Student: The target is a uracil DNA glycosylase superfamily protein from Flavobacteriales, with this sequence: MKKIIDGKINPAEYGNASCKILWILKEANISAEDKEKEIDVCEGFRNDWHKKNALSTPTFRKIIYATYGILNPNVEWENVPYANQEAYEVIKKIAYININKFPANASSNDWEIKKAYDEGKDELLKQIEDLNPNVIIFGNTLKYFEEEDLARINWDITNTEKKYADNNTNNTAFYIISSDKLCINAYHPSYPMIVDKTYWHEIRNAYKIWKLNK

The starting design is a 68-residue minibinder: MEITLIEAQAAMDAYFAENPDEREALRELEDAMTQAAENGDDGEGYVVDVDDLSEEAQRVVREGEELL

Modelled complex:
Amino acid sequence: MKKIIDGKINPAEYGNASCKILWILKEANISAEDKEKEIDVCEGFRNDWHKKNALSTPTFRKIIYATYGILNPNVEWENVPYANQEAYEVIKKIAYININKFPANASSNDWEIKKAYDEGKDELLKQIEDLNPNVIIFGNTLKYFEEEDLARINWDITNTEKKYADNNTNNTAFYIISSDKLCINAYHPSYPMIVDKTYWHEIRNAYKIWKLNK
Amino acid sequence: MEITLIEAQAAMDAYFAENPDEREALRELEDAMTQAAENGDDGEGYVVDVDDLSEEAQRVVREGEELL
């Protein structure tokens, strides 16, 4: 089984971004016949292969809308373009990585993802450090990281106040690490019980609070 | 007729997979699902009342369900 290539969707656009955003998910859901191929997650997004289906694929749609909200924080929901149109282009500005670097079927349990972290964490942590993001958005994946490991790469949440984007829901937590580092822990973007508007709003709101509290 | 938030999302996703250029009723359905989520968090259940939707939104749900 071949290792999945992830990272900067489009290296030039990531490098030029004034706010470097990194999404960290659990694993790639790859079809059985594709498991024998080398899969490049970045190429599919960079070449617009996923654009047609971005509106119908919850993970892609929610990542696009939430990212759009951070990059365009003054645009209200009614004016957010559709994920398969103008808003799609924001995904080329981000980095997108998985904890499990190998293909998985539908979904792995928590123990399997934690095992993948423990076995691959040196490479994973180095990858995060090299990406050097301003904002990390964990798609319900922060729980797999050891806080001391994050602290070693200057993402120390141990001594940072945990905040919620909306205290009525507690869906989206965030930590203001510094003036140039924001950690967001959200539901996995495929989670069906949090709708697009709420997911977009809460992630955007965490970003807005961070910008005001610098 | 009521459907769950999960059923509504699945029908929408199925419909727009087959109709990627259409935007009919999308914002109305998003608003209805947002309301369903808020009602569920308040203990009222996570459901969308399809009969309260416009004819266009009902068609999207119906046709999406037929694709599942």

Where does it sit?

Tutor: Its first two helices lie across target helices and loops, including Lys52 to Arg61, Val80 to Gln85 and Pro192 to Asp196. All structures and binding outcomes here are computed predictions, not measurements.

Student: What does the binder mutation p.Asp41Arg do?

Tutor: Predicted binding is greatly improved. Asp41, in the binder's second helix, has no stable target contact, whereas arginine rests against target Thr169. Longer reach may help, as may the change in charge. This variant becomes the baseline, the design that further mutations build on and are compared with.

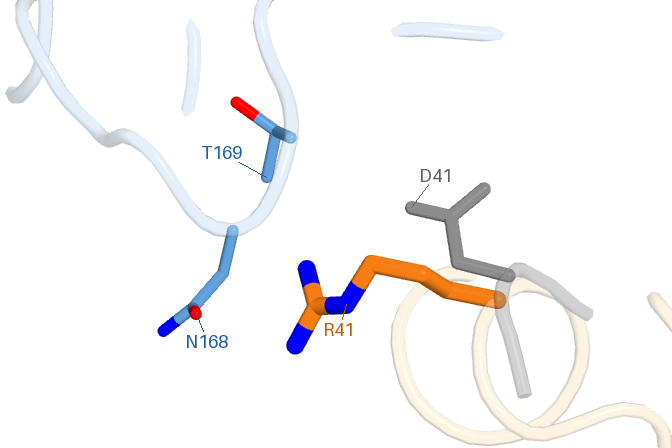
Binder p.Asp41Arg near target Asn168 and Thr169, with the old side chain gray, the new one orange and target residues blue. Here and below, any dashes link polar atoms that lie close in one sampled model; a bond that most other predictions lack is treated as absent in the text.

Student: And p.Asp42Gln, next door?

Tutor: Predicted affinity falls sharply. Binder Asp42 has no lasting target partner, and the variant cannot be placed reliably, so the contacts do not explain the loss. Asp42 stays.

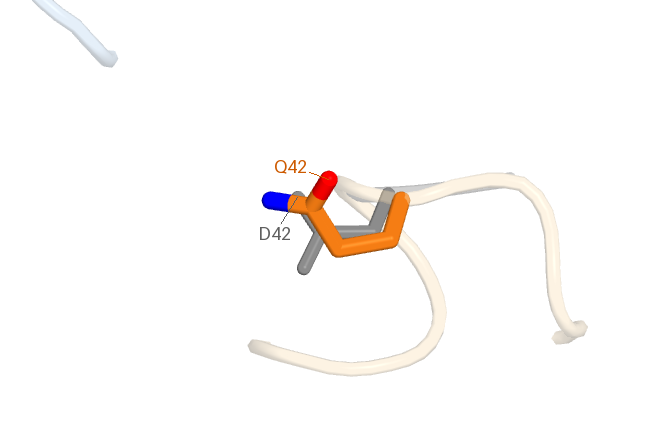
Binder p.Asp42Gln overlaid on the baseline pose, with no target residue close enough to draw.

Student: How about p.Asp13Asn with p.Val61Ile?

Tutor: The calculation strongly favors the pair, and both enter the baseline. In the first helix, binder Asn13 still lies against target Ser56 and Pro58, but a hydrogen bond replaces the salt bridge to target Arg61. Binder Gln9 also gains contact with target Pro192. Binder position 61, in the third helix, has no steady target contact before or after. A neutral amide may suit this patch, or isoleucine may stabilize the binder, but neither mutation is tested alone.

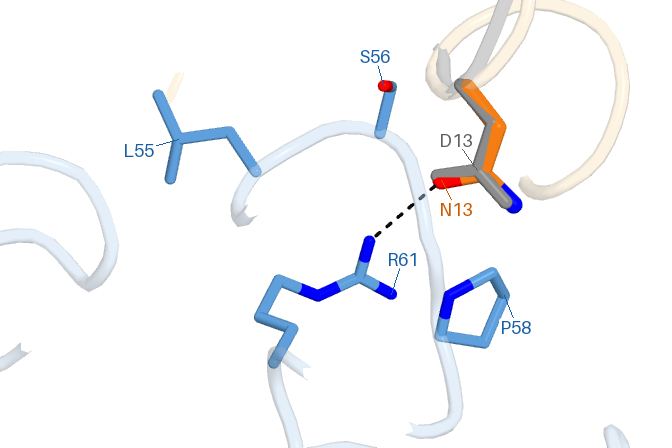
Binder p.Asp13Asn with target Leu55, Ser56, Pro58 and Arg61.

Student: What comes of p.Gln9Asp with p.Thr34Glu?

Tutor: Predicted binding is much weaker. Binder Gln9 touches target Pro192 and hydrogen-bonds to its backbone, while binder Thr34 meets target Val195. The variant trades these for salt bridges, Asp9 to target Arg61 and Glu34 to target Lys197. Charged groups are costly to pull out of water, so the bridges may not repay the lost contacts.

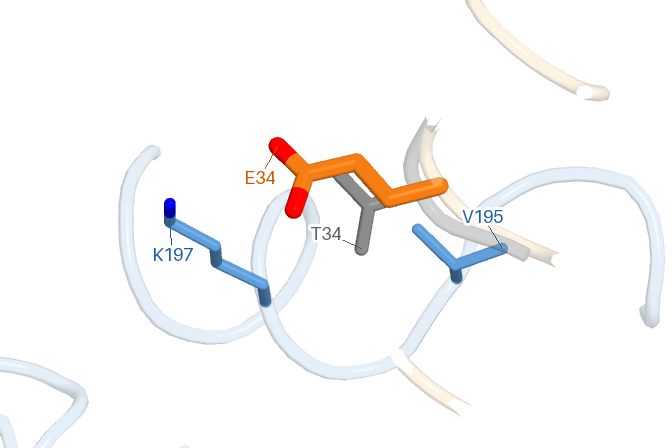
Binder p.Thr34Glu with target Val195 and Lys197.

Student: And p.Arg23Glu together with p.Thr34Asp?

Tutor: This pair is heavily disfavored by the calculation. In the baseline, the binder's loop residue Arg23 lies against target Tyr82 and Gln85, hydrogen-bonding to the latter, and Thr34 touches target Val195. Shorter reach at 23 or charge at 34 could hurt, but there is no dependable pose to show the new contacts.

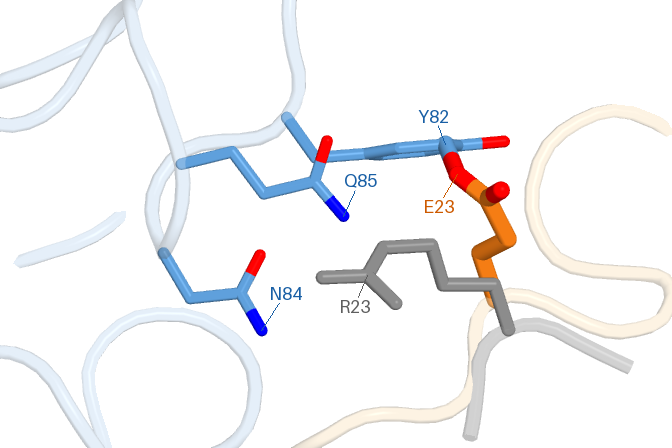
Binder p.Arg23Glu with target Tyr82, Asn84 and Gln85.

Student: What about p.Arg41Tyr?

Tutor: Predicted binding is greatly reduced. Binder Arg41 reaches target Thr169, while the tyrosine variant has no trustworthy placement. A rigid, neutral ring may be a poor substitute for a flexible, positive side chain.

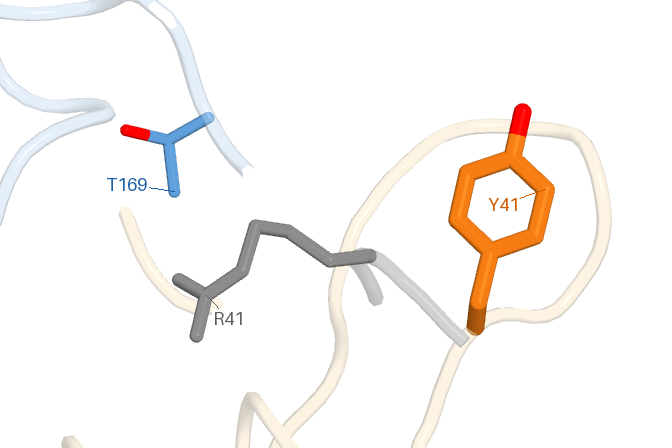
Binder p.Arg41Tyr overlaid on the baseline pose near target Thr169.

Student: How does p.Ala17Gln fare?

Tutor: Predicted binding is essentially unchanged. Either side chain at this first-helix position only grazes target Asn53 and Ser56, so the added amide seems to find little to do. The baseline keeps alanine.

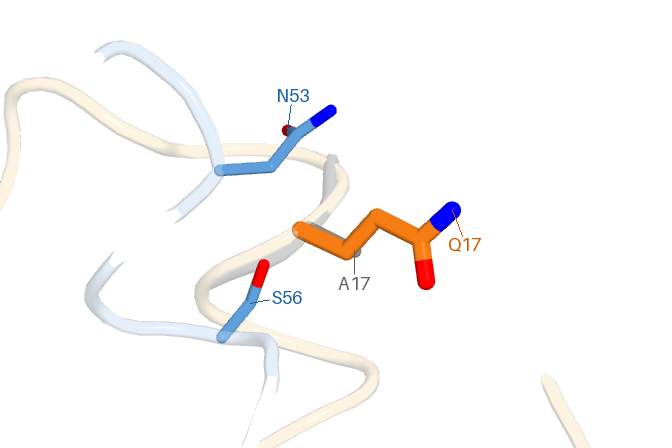
Binder p.Ala17Gln with target Asn53 and Ser56.

Student: And p.Thr34Gln on its own?

Tutor: Predicted affinity falls steeply. Binder Gln34 keeps the contact with target Val195 and adds a hydrogen bond to target Thr198, so the contacts leave the drop unexplained. An extra hydrogen bond does not guarantee a better design.

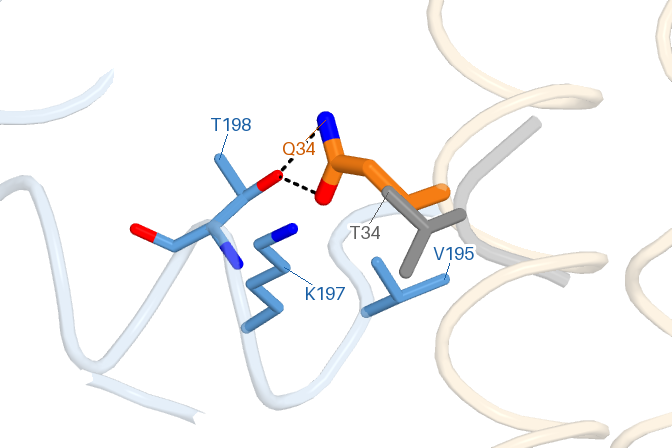
Binder p.Thr34Gln with target Val195, Lys197 and Thr198.

Student: What happens with p.Met12Tyr?

Tutor: Predicted affinity stays about level. Binder Met12 brushes target Arg61, and tyrosine only skims that residue and target Leu55. Binder Arg23 gains a hydrogen bond to target Asn84, without evident benefit. Met12 is retained.

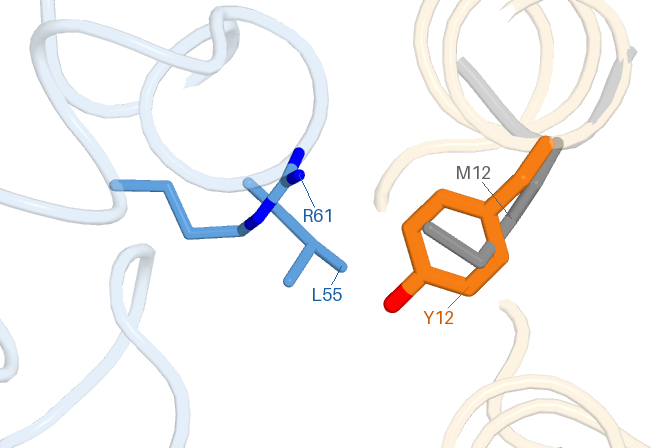
Binder p.Met12Tyr with target Leu55 and Arg61.

Student: What about p.Gln9Trp plus p.Arg23Ile?

Tutor: The calculation strongly disfavors them, and the variant's placement is uncertain. They remove the binder side chains that hydrogen-bond to the target's Pro192 backbone and Gln85. Bulky tryptophan and branched isoleucine may fit those spots poorly, though either could account for the loss.

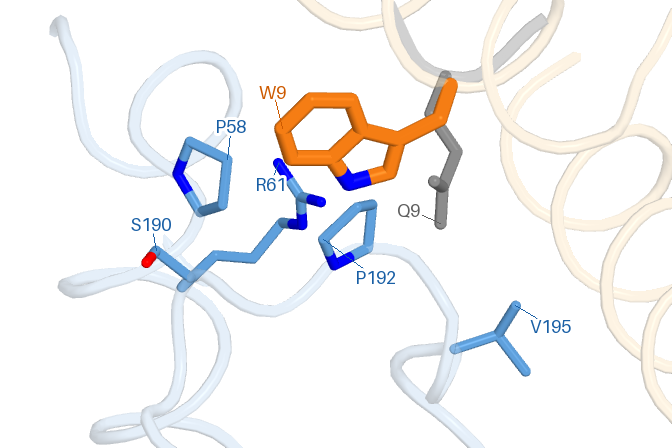
Binder p.Gln9Trp with target Pro58, Arg61, Ser190, Pro192 and Val195.

Student: And p.Arg41Met?

Tutor: Predicted binding is far weaker. Binder Arg41 contacts target Thr169, but with methionine no reliable pose emerges. Since aspartate, tyrosine and now a long, flexible side chain all trail arginine, its positive guanidinium group may be what matters.

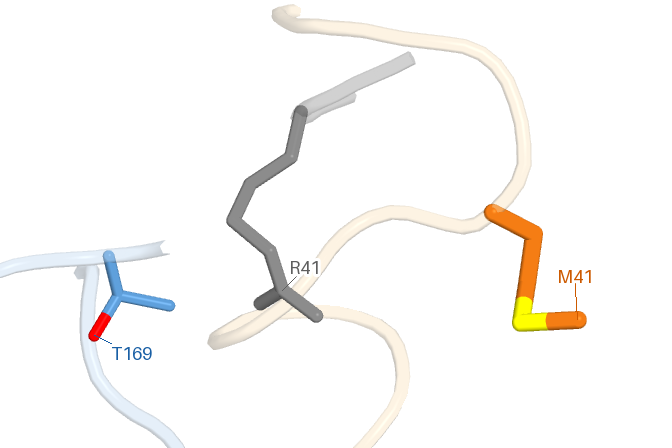
Binder p.Arg41Met overlaid on the baseline pose near target Thr169.

Student: What does p.Leu26Tyr do?

Tutor: Predicted affinity rises, and the mutation joins the baseline. In the second helix, binder Leu26 sits against target Leu55 and Tyr82. Tyrosine keeps both, extends to target Arg61 and Tyr65, and hydrogen-bonds to target Asp196. A ring tipped with a hydroxyl seems to suit this partly hydrophobic, partly charged surface. Elsewhere, binder Phe16 gains contact with target Ser56, and binder Glu30 meets target Trp77 and hydrogen-bonds to the Asp196 backbone.

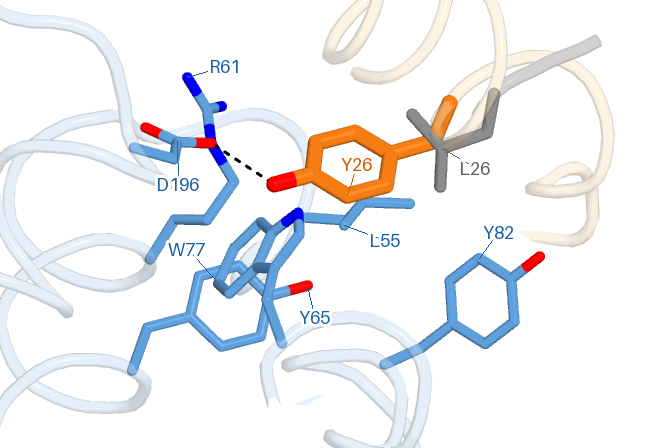
Binder p.Leu26Tyr with target Leu55, Arg61, Tyr65, Trp77, Tyr82 and Asp196.

Student: How about p.Pro20Asp?

Tutor: Predicted binding is reduced. Pro20, in the binder's loop, leans on target Lys52, whereas aspartate scarcely reaches target Asn84. Binder Arg23 gains contact with target Leu55 and a backbone hydrogen bond to target Tyr82, apparently too little compensation. Proline may contribute both packing and loop stiffness, and it stays.

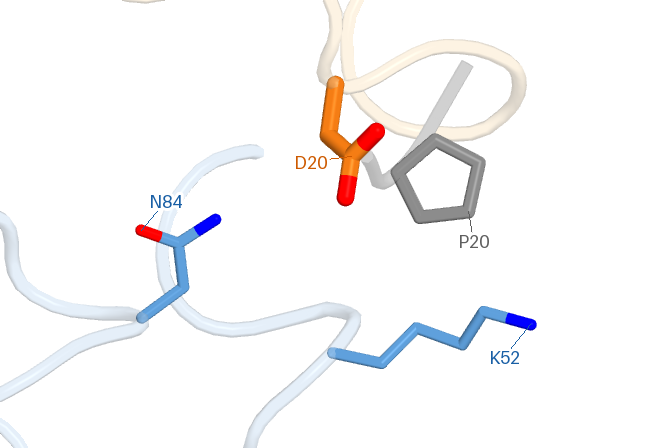
Binder p.Pro20Asp with target Lys52 and Asn84.

Student: And p.Pro20Asp combined with p.Tyr26Ile?

Tutor: Predicted affinity falls a long way, with no convincing pose. The binder loses both the proline beside target Lys52 and the tyrosine that reaches target Tyr65 and Asp196. The drop exceeds that of p.Pro20Asp alone, suggesting that isoleucine, lacking ring and hydroxyl, adds to the damage.

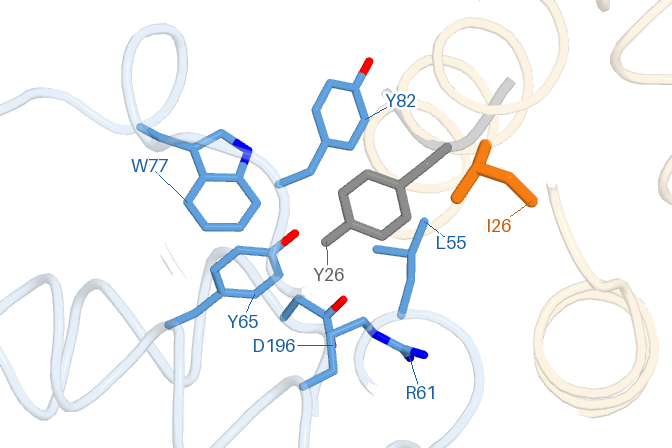
Binder p.Tyr26Ile overlaid on the baseline pose, with target Leu55, Arg61, Tyr65, Trp77, Tyr82 and Asp196.

Student: What about p.Arg23Trp with p.Glu30Lys?

Tutor: Predicted binding is sharply reduced. Binder Trp23 keeps target Tyr82 but loses Gln85. Binder Glu30, despite the like charge of target Asp196, nestles against it and Trp77 and hydrogen-bonds to the target backbone at Asp196 and Lys197. Lys30 merely grazes target Trp77 and Tyr82. The binder also shifts, separating its Tyr26 from target Tyr65 and breaking its Arg27 hydrogen bond to target Val80. Glutamate's backbone bonds may outweigh the repulsion, although the two mutations cannot be disentangled.

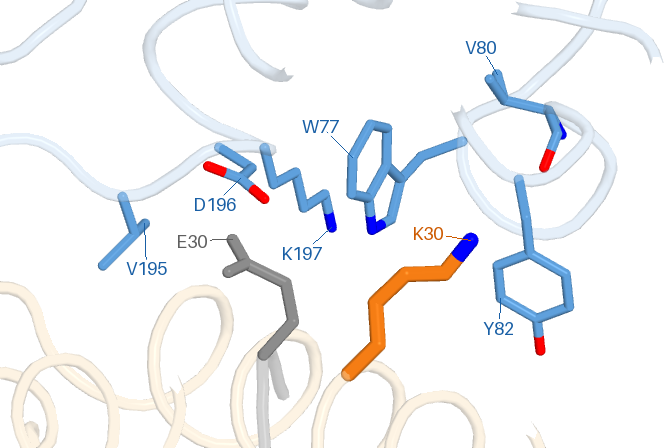
Binder p.Glu30Lys with target Trp77, Val80, Tyr82, Val195, Asp196 and Lys197.

Student: Which design is best overall?

Tutor: The one carrying p.Asp13Asn, p.Leu26Tyr, p.Asp41Arg and p.Val61Ile. Its interface is confidently modelled, and its predicted binding is much stronger than the starting design's. Its sequence is: MEITLIEAQAAMNAYFAENPDEREAYRELEDAMTQAAENGRDGEGYVVDVDDLSEEAQRVIREGEELL

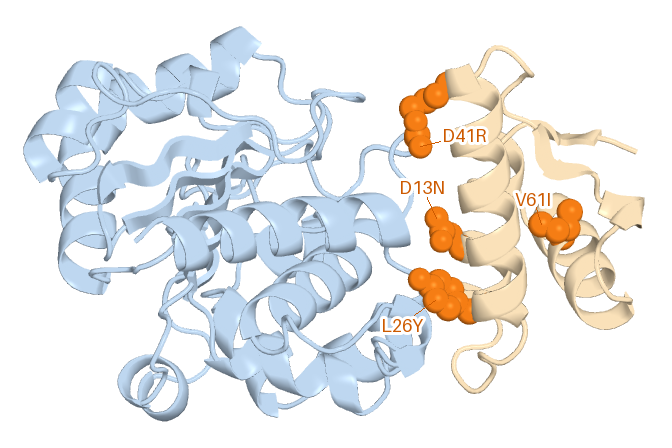
The final complex, with the target pale blue, the binder pale orange and side chains that differ from the start as orange spheres.

Student: So what does this target want from a binder?

Tutor: The predictions favor a design with hydrophobic Leu5, Ile6 and Tyr46 around target Met193, and amides at 9 and 13 for the target's Pro192 backbone and Arg61. Binder Phe16 and Pro20 cover target Leu55, Ser56 and Lys52, while arginines at 23 and 27 meet target Tyr82. Tyrosine at 26 and glutamate at 30 combine packing with hydrogen bonds around target Asp196. Of these, only Pro20 and Tyr26 are supported by single mutations.

The calculation also favors keeping binder Thr34, Arg41 and Asp42, though none shows a steady contact in the final model. Larger side chains tried at 12 and 17 bring no predicted gain. The results argue against acidic replacements at 20 and 34, and against trading packing and backbone hydrogen bonds for charge pairing that merely looks attractive.